# Editing a minibinder against microsomal glutathione S-transferase 1

The target is microsomal glutathione S-transferase 1.

Target sequence: MNVDKELFAAFAFHAGLMVVKTLGMSFLTARQRFAKNNFISREDGKTRPAAKIGTGVDEDVERVRRAHQNDIENIFPFLTLGFLYLFTNPALSTATTVFRLFSGARILHSVVYLWEIPQPSRALAFFAGMGANLYMGYKILSTFMSAM

Starting 72-residue binder: SELEEELEFVNELIEFSKALKAAIKTQADLPNADGPDPKIDFQADFSMGVFDIIEEQLEKQKAEIEEQLAAQ

Backbone model:
């Protein structure tokens, strides 16, 4: 199995960007919990007066939490599909476009969701990212179907 | 040699796969709001399992290249 080094470098950049972005969403969630004094577990709020416990209590905290959960649901597949996609020998220009589409769509999705921009903007960003993942999945399956 | 360059690159792919697994594990273990989350744990385990399979194939390719180098 041969993978072009420039292709790998392009994927490695976007994969790293998505990992850092997802870590950033974890920090944003934690920041909102302290700012809103709302925690999931009682032990996490013991030292803070009037701490609120549970999910669904504060809308601002829940918005960041849902955005982060959506990142995990879409970025974890990107890491696996993107790595496997490298072995389908795609043209560098095609692959770079697909990676840029995914990472751009995920960044846009978070901006749109966190800033409460009206639909359909969030749905379009989500489907653009999902489309990139589905395209890579199609290429993987079609390339390796004969090995089944 | 070309075989030595191929071996080095296969090792880079293996190491990158290990790095992505570590990143996925870190993301799943971070106390980002909810403690253990079964959906996140499942997605992390599934993704790490896919990388385990990828690494198994890359290790086989590495071993083949090493055999070819030993035969030179």
């Amino acid at each position: 199995m041969n993978v072009d080094k420039e292709l790998f470098a392009a994927f490695a950049f976007h994969a790293g960007l998505m990992v850092v972005k997802t870590l950033g969403m974890s920090f944003l969630t934690a920041r909102q919990r302290f700012a809103k004094n709302n925690f999931i577990s009682r032990e996490d709020g013991k030292t803070r007066p009037a701490a609120k416990i549970g999910t669904g209590v504060d809308e601002d905290v829940e918005r960041v939490r849902r955005a982060h959960q959506n990142d995990i649901e879409n970025i974890f597949p990107f890491l696996t599909l993107g790595f496997l996609y490298l072995f389908t020998n795609p043209a560098l220009s095609t692959a770079t476009t697909v990676f840029r589409l995914f990472s751009g769509a995920r960044i846009l999705h978070s901006v749109v969701y966190l800033w409460e921009i009206p639909q359909p903007s969030r749905a379009l960003a989500f489907f653009a990212g999902m489309g990139a993942n589905l395209y890579m999945g199609y290429k993987i399956l079609s390339t390796f179907m004969s090995a089944m | 040699s070309e075989l030595e360059e191929e071996l080095e690159f296969v090792n880079e792919l293996i190491e990158f796969s290990k790095a992505l697994k570590a990143a996925i594990k870190t993301q799943a273990d971070l106390p980002n709001a909810d403690g253990p989350d079964p959906k996140i744990d499942f997605q992390a385990d599934f993704s790490m399992g896919v990388f385990d399979i990828i690494e198994e194939q890359l290790e086989k390719q590495k071993a083949e290249i090493e055999e070819q180098l030993a035969a030179q």

All structures and binding outcomes here are computed predictions, and none has been measured in an experiment.

## Contacts along both helices

Step 1 edits the starting binder with P31F and S47F. P31, in helix 1, has no steady contact, and S47, in helix 2, only grazes target F76 and T80. With these edits, predicted binding improves, and the variant becomes the baseline, the best design so far. F31 lies against target R65, H68, Q69 and I72, and F47 against target F76, P77 and T80. The rings probably cover surface that smaller residues left open, though neither is tested alone.

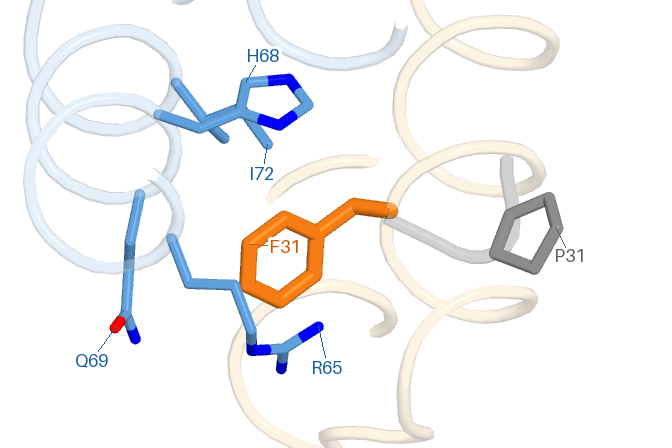
P31F by target R65, H68, Q69 and I72, with the old side chain (gray) overlaid on the new (orange) and target residues in blue. Only one of the repeated predictions is pictured each time, with dashes for its possible hydrogen bonds; the description keeps to bonds found in a majority of the models.

Step 2 makes L13N, L20A and F51L. L13 touches target V3, F8 and F83; L20 touches F11 and L79; F51 touches L79, T80 and F83. The edits strongly disfavor predicted binding and are dropped. No reliable pose emerges, perhaps because three hydrophobic contacts shrink or turn polar at once.

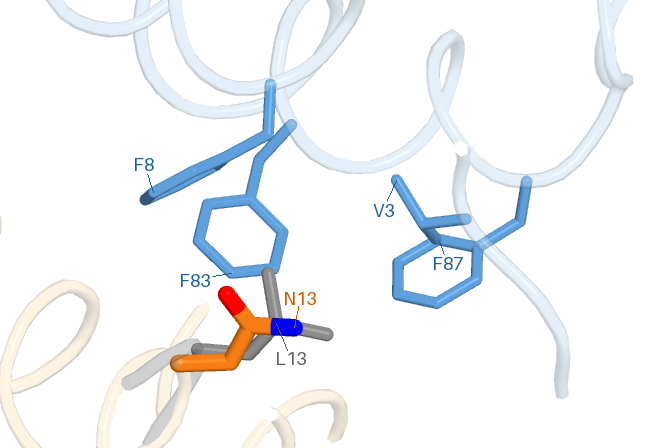
L13N laid onto the baseline pose, near target V3, F8, F83 and F87.

Step 3 pairs L20Q with Q61N. L20 sits on target F11 and L79, and Q61 hydrogen-bonds to the backbone of target M1. Relative to the baseline, this is a poorer predicted binder, and it is discarded. Q20 only brushes target A15, V19 and L79, and N61 scarcely reaches M1. An amide probably suits the oily pocket around position 20 badly.

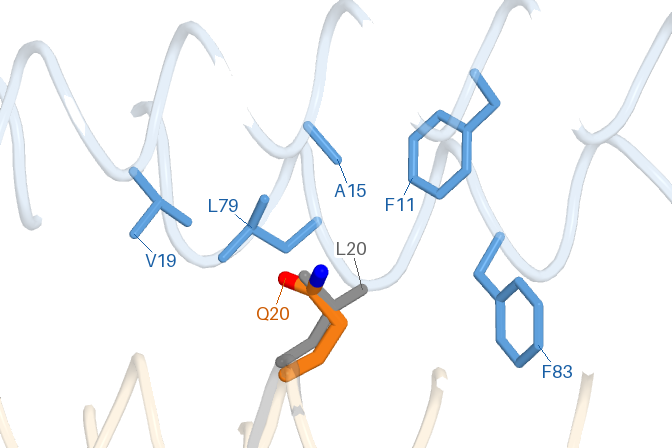
L20Q among target F11, A15, V19, L79 and F83.

Step 4 brings Q27D, Q43F and F51H. Q27 hydrogen-bonds to the backbone of target V19 and touches T22, L23 and F76. Q43 skims target I72, E73 and F76, while F51 rests on L79, T80 and F83. Modelled binding improves, and all three edits enter the baseline. D27 hydrogen-bonds to target T22 and H68, F43 covers target I72, E73, F76 and P77, and H51 hydrogen-bonds to target T80 while still touching F83. Pairing polar groups within a packed surface may explain the gain, but the credit belongs to the set.

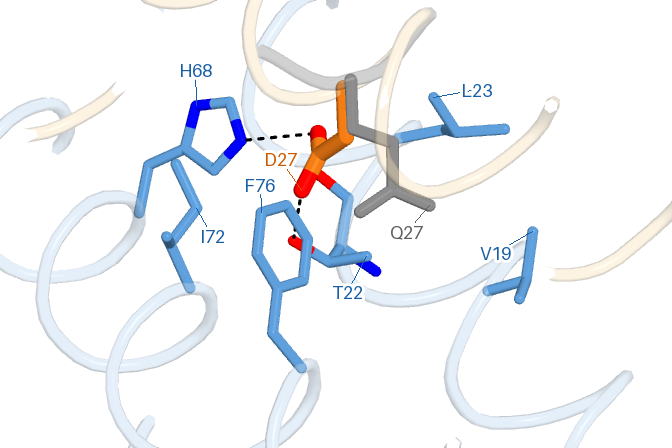
Q27D among target V19, T22, L23, H68, I72 and F76.

Step 5 tries F9M, L20V and F31M. F9 touches target V3, K5 and F8; L20 touches F11 and L79; F31 covers R65, H68, Q69 and I72. The influence on predicted binding is neutral, so the baseline stands. Binder M9 keeps the same partners, V20 loses target F11 and M31 loses target Q69. Other nonpolar side chains apparently suffice.

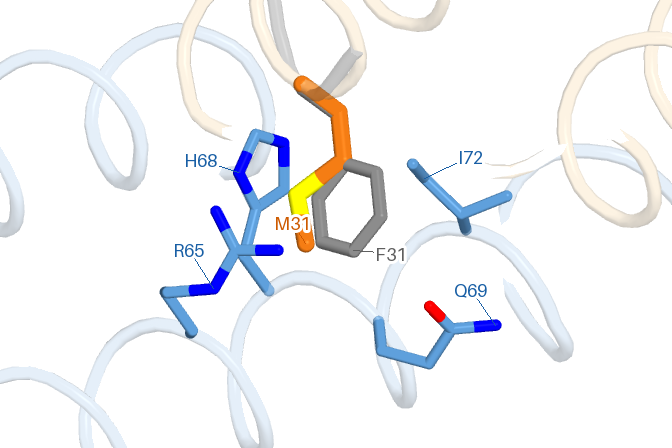
F31M beside target R65, H68, Q69 and I72.

Step 6 combines A28P, D34L and L58N. A28 touches target F76, D34 forms salt bridges with target R33 and R65, and L58 meets target M1, F83 and F87. The result is a far poorer predicted binder and is dropped. With no trustworthy pose, the causes are conjecture: proline can disrupt a helix, leucine cannot form salt bridges, and asparagine is a polar replacement in a greasy site.

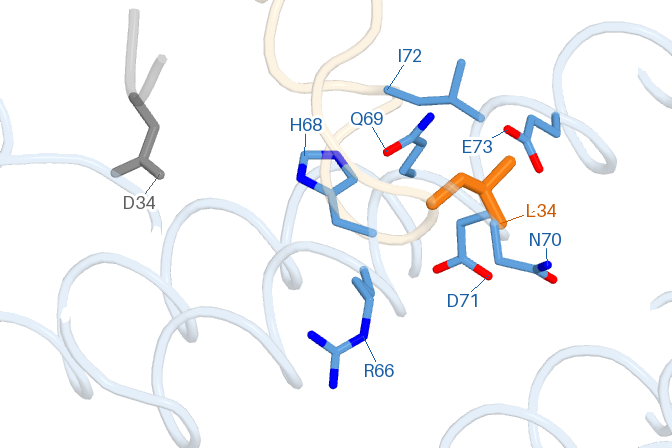
D34L laid onto the baseline pose, with target R66, H68, Q69, N70, D71, I72 and E73.

## The faces around target F76 and F83

Step 7 makes F43Q, F47N and Q68K. F43 covers target I72, E73, F76 and P77, F47 covers F76, P77 and T80, and binder Q68 has no steady partner. Predicted binding holds steady, and the baseline is unchanged. Q43 retains target I72, N47 touches target F76 and hydrogen-bonds to T80, and K68 stays free. Neither ring seems essential, although the new hydrogen bond may compensate.

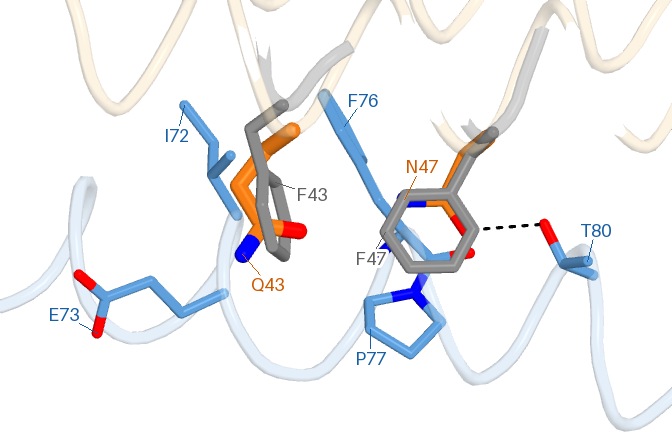
F43Q and F47N facing target I72, E73, F76, P77 and T80.

Step 8 introduces F16L and F43D. F16 nestles among target F8, F11, A12, A15 and F83, and F43 spans I72, E73, F76 and P77. The edits have a neutral influence on modelled binding and are not kept. L16 still reaches the three target phenylalanines, which may be what counts. D43 makes only glancing contact, while binder K39 gains a salt bridge to target E73.

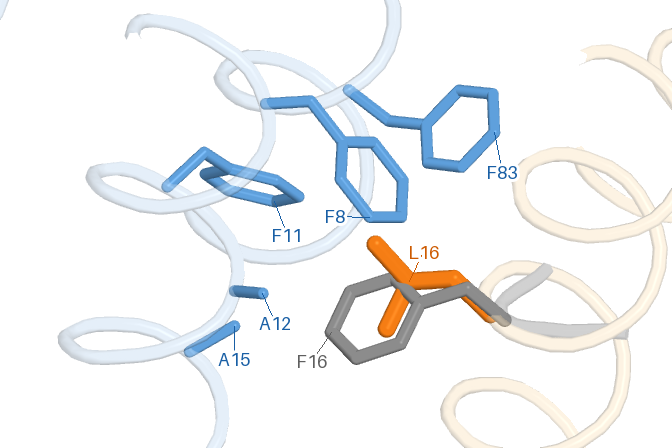
F16L among target F8, F11, A12, A15 and F83.

Step 9 tries S17Y, A28W and F47S. S17 touches target F83, A28 touches target F76, and F47 lies across F76, P77 and T80. Against the baseline, this is a much poorer predicted binder, and it is set aside. Y17 keeps target F83 and S47 keeps target F76, but W28 finds no steady contact, and binder L13 loses target V3 and F83. Since position 47 accepted asparagine, poorly fitting bulk at 17 or 28 is the likelier cause.

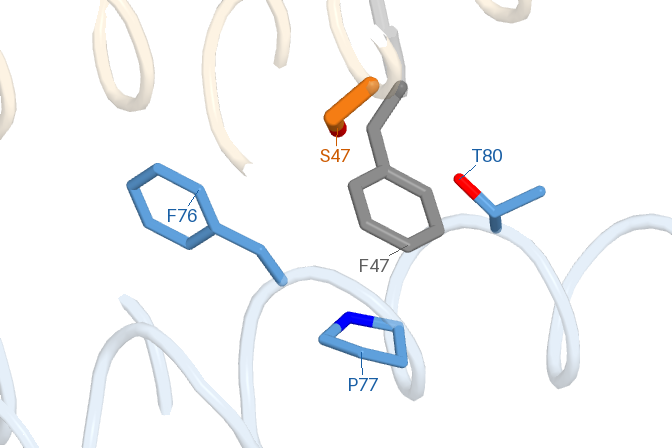
F47S opposite target F76, P77 and T80.

Step 10 pairs F16Q with L20F. F16 contacts target F8, F11, A12, A15 and F83, and neighboring L20 contacts F11 and L79. Predicted binding weakens sharply, and both edits are dropped. Q16 retains only target F8 and F83, while F20 adds target A15, and binder D27 loses its hydrogen bond to target T22. A polar group in the aromatic cluster is a plausible culprit, though crowding by F20 is also possible.

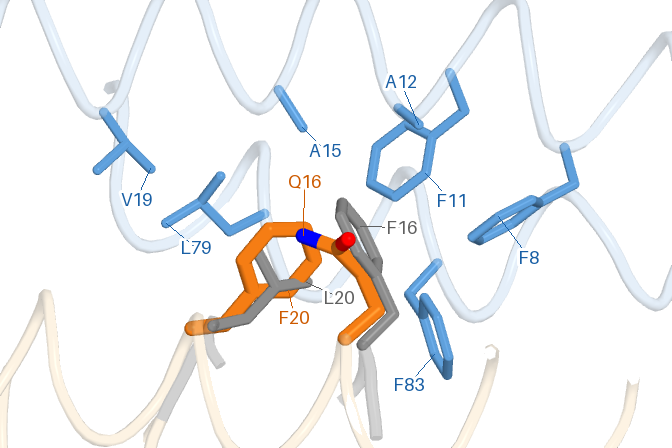
F16Q and L20F with target F8, F11, A12, A15, V19, L79 and F83.

Step 11 makes L20I and D37E. L20 rests on target F11 and L79, and D37, in the loop, just brushes target Q69. The effect on predicted binding is neutral, leaving the baseline in place. I20 keeps both partners and adds target F83, while E37 grazes target R65. Isoleucine presumably works because it preserves leucine's size and oiliness.

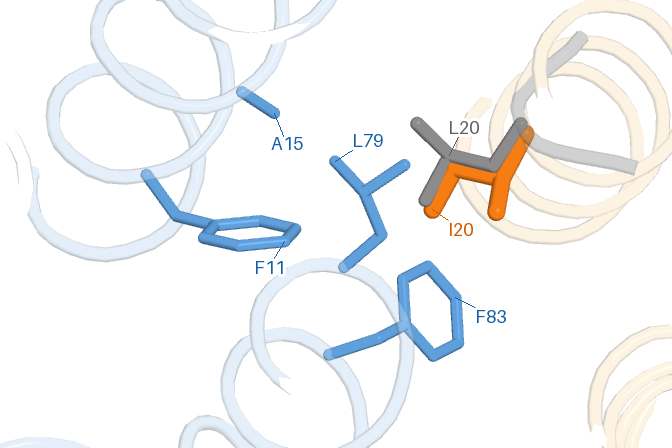
L20I against target F11, A15, L79 and F83.

## The patch around target R65

Step 12 combines F9M, L20I and F31M. F9 meets target V3, K5 and F8; L20 meets F11 and L79; F31 packs against R65, H68, Q69 and I72. The variant is predicted to bind as well as the baseline and does not replace it. All those partners remain, although M31 lacks the backbone hydrogen bond that F31 makes to target R65. Coverage seems to matter more than having a ring.

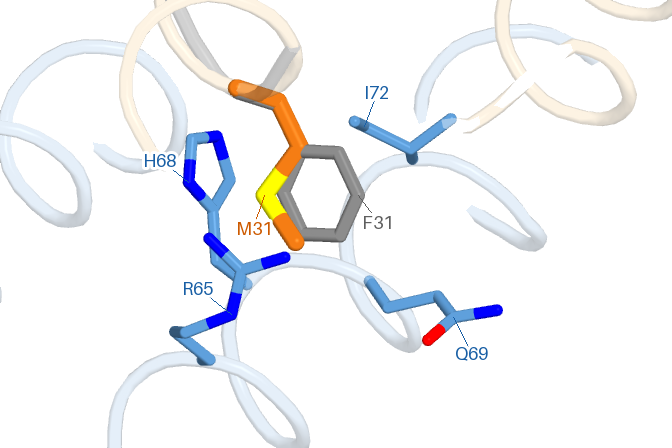
F31M against target R65, H68, Q69 and I72.

Step 13 brings F31L, I40S and I54W. F31 covers target R65, H68, Q69 and I72; I40 touches I72; I54 touches F83 and L84. Computed binding holds steady, so the baseline stays. L31 and S40 keep their partners, and W54 also reaches target M1, F87 and F144. Binder F43 meanwhile loses target I72 and F76, which may offset the added contact.

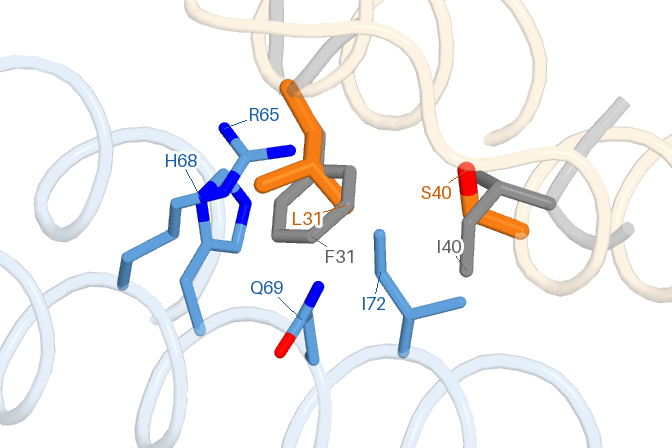
F31L and I40S near target R65, H68, Q69 and I72.

Step 14 tries F9I, F31Y and L58I. F9 contacts target V3, K5 and F8; F31 contacts R65, H68, Q69 and I72; L58 contacts M1, F83 and F87. These edits neither favor nor disfavor predicted binding and are not adopted. I9 loses target V3, I58 keeps its partners, and Y31 adds hydrogen bonds to target R65 and Q69. Such bonds may gain little when they merely replace bonds to water.

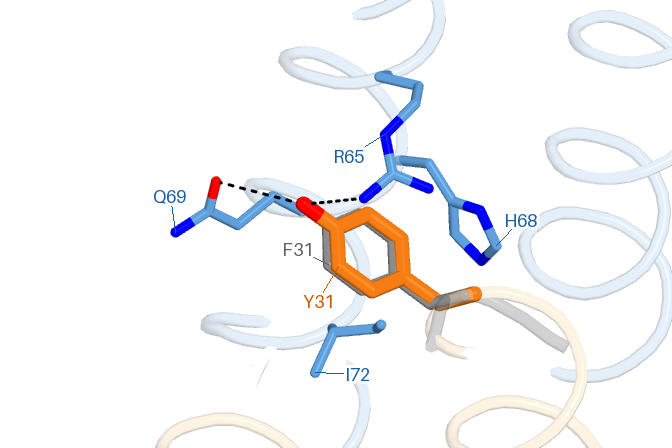
Binder F31Y with target R65, H68, Q69 and I72.

## The middle and ends of the interface

Step 15 makes E12M, D27F and H51K. E12 skims target F8, D27 hydrogen-bonds to target T22 and H68, and H51 hydrogen-bonds to target T80. This is a far poorer predicted binder than the baseline and is discarded. The pose shifts: M12 packs against target F8, F27 moves to target F76 and P77, and K51 only grazes target L84. The lost hydrogen bonds may have helped hold the helices in register.

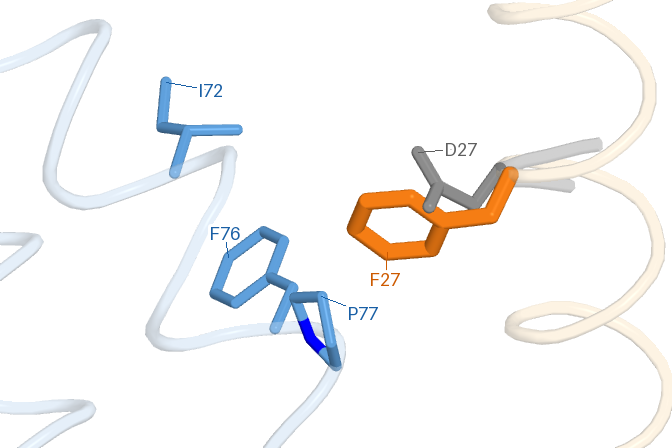
D27F near target I72, F76 and P77, with the old binder laid onto the new pose.

Step 16 combines L13A, F16N and F47M. L13 touches target V3, F8 and F83; F16 touches F8, F11, A12, A15 and F83; F47 touches F76, P77 and T80. Predicted binding falls steeply, and the edits are dropped. Binder A13 scarcely meets target F83 and F87, N16 keeps only target F8 and F83, and M47 retains target F76 and T80. As in steps 2 and 10, lost hydrophobic bulk at 13 or 16 is the likely problem.

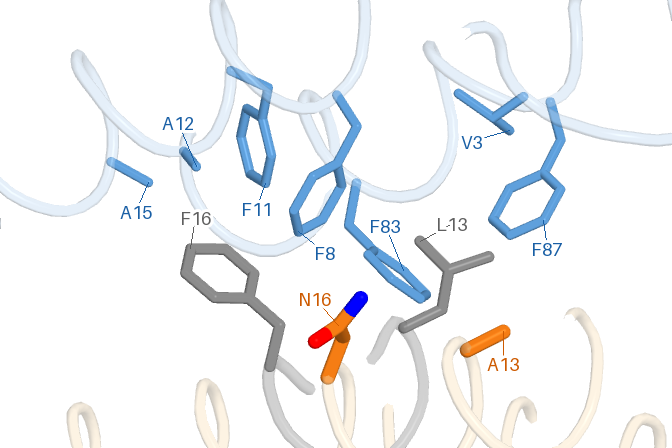
F16N and L13A with target V3, F8, F11, A12, A15, F83 and F87.

Step 17 introduces I24L, G35S and Q61F. I24 touches target F76 and L79, the backbone of loop residue G35 hydrogen-bonds to target R65, and Q61 bonds to the backbone of target M1. The influence on modelled binding is neutral, and the baseline remains. L24 keeps target F76, S35 preserves the backbone bond, and F61 simply leans on target M1. The hydrogen bond from Q61 thus looks dispensable.

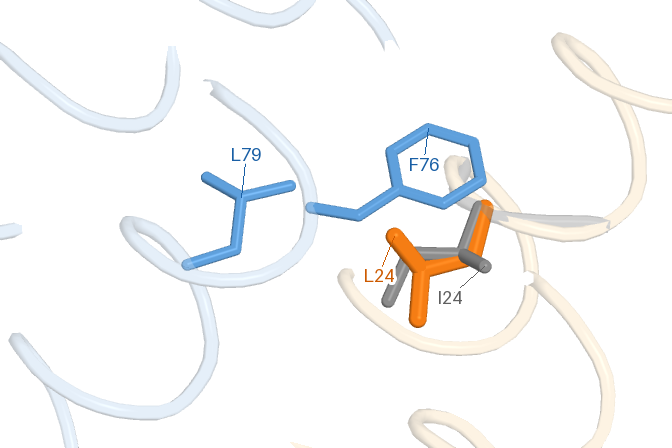
I24L beside target F76 and L79.

Step 18 makes F16L, F47A and Q61I. F16 sits among target F8, F11, A12, A15 and F83; F47 covers F76, P77 and T80; Q61 bonds to M1. The result is an equivalent predicted binder and is not carried forward. L16 loses only target A15, A47 barely reaches the target, and I61 has no steady contact. Tolerance at 47 and 61 points more firmly to the other edits in steps 3, 9 and 16.

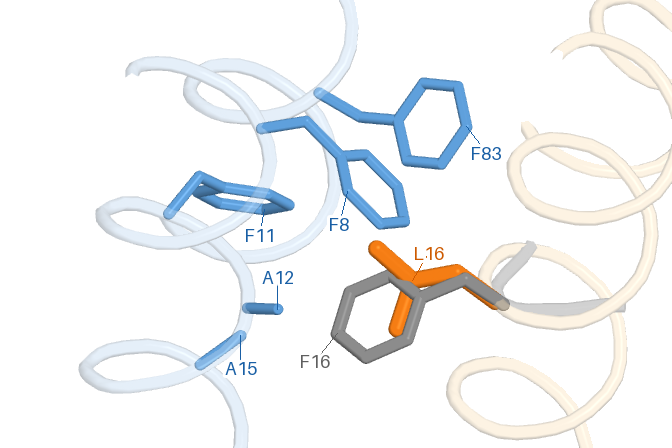
F16L with target F8, F11, A12, A15 and F83.

Step 19 pairs E12V with T26L. E12 brushes target F8, and T26 touches target L23. Predicted binding holds steady, so neither edit is kept. V12 packs against target F8 and L26 stays on target L23. Extra hydrophobicity at these apparently peripheral positions seems to add little.

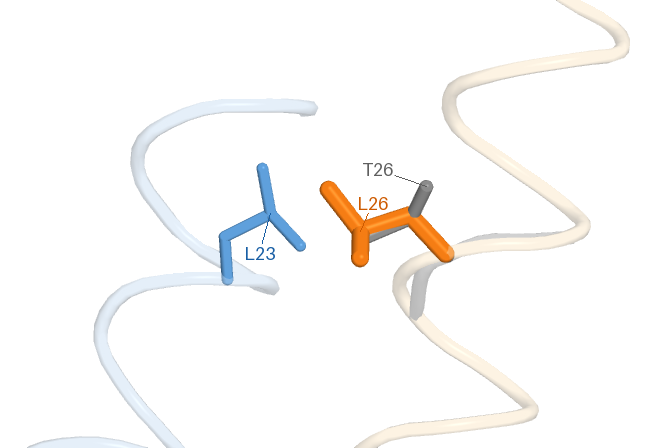
T26L next to target L23.

## The whole interface

The best design comes from step 4 and carries Q27D, P31F, Q43F, S47F and F51H. It has a confidently modelled interface and is predicted to bind far better than the start.

Final binder: SELEEELEFVNELIEFSKALKAAIKTDADLFNADGPDPKIDFFADFFMGVHDIIEEQLEKQKAEIEEQLAAQ

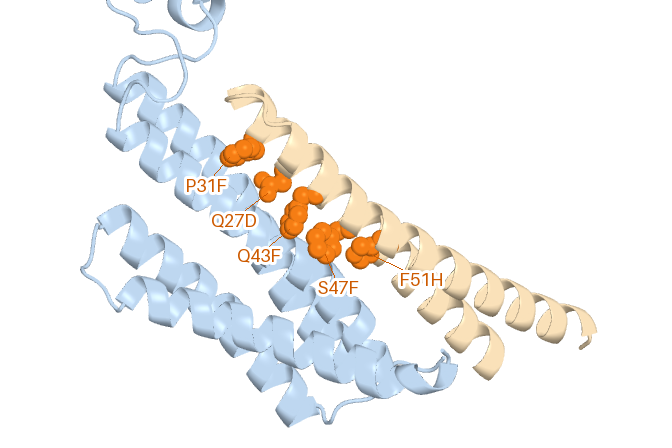
The final complex, with the target pale blue, the binder pale orange and side chains that differ from the start as orange spheres.

Because edits always came in groups, each position's role is inferred. The predictions favor a hydrophobic core of binder positions 13, 16 and 20 against target F8, F11, L79 and F83: leucine at 13, phenylalanine or leucine at 16, and leucine, isoleucine or valine at 20. They also favor D27 paired with target T22 and H68, and H51 paired with target T80. Position 31 accepts phenylalanine, tyrosine, leucine or methionine over target R65, H68, Q69 and I72. Positions 43, 47 and 61 tolerate widely different side chains.

The modelled losses argue against polar residues or alanine in the core, bulky aromatics at 17 and 28, and removing the hydrogen bonds at 27 and 51 together. More tentatively, they favor keeping proline out of 28, aspartate at 34 facing target R33 and R65, and a nonpolar side chain at 58.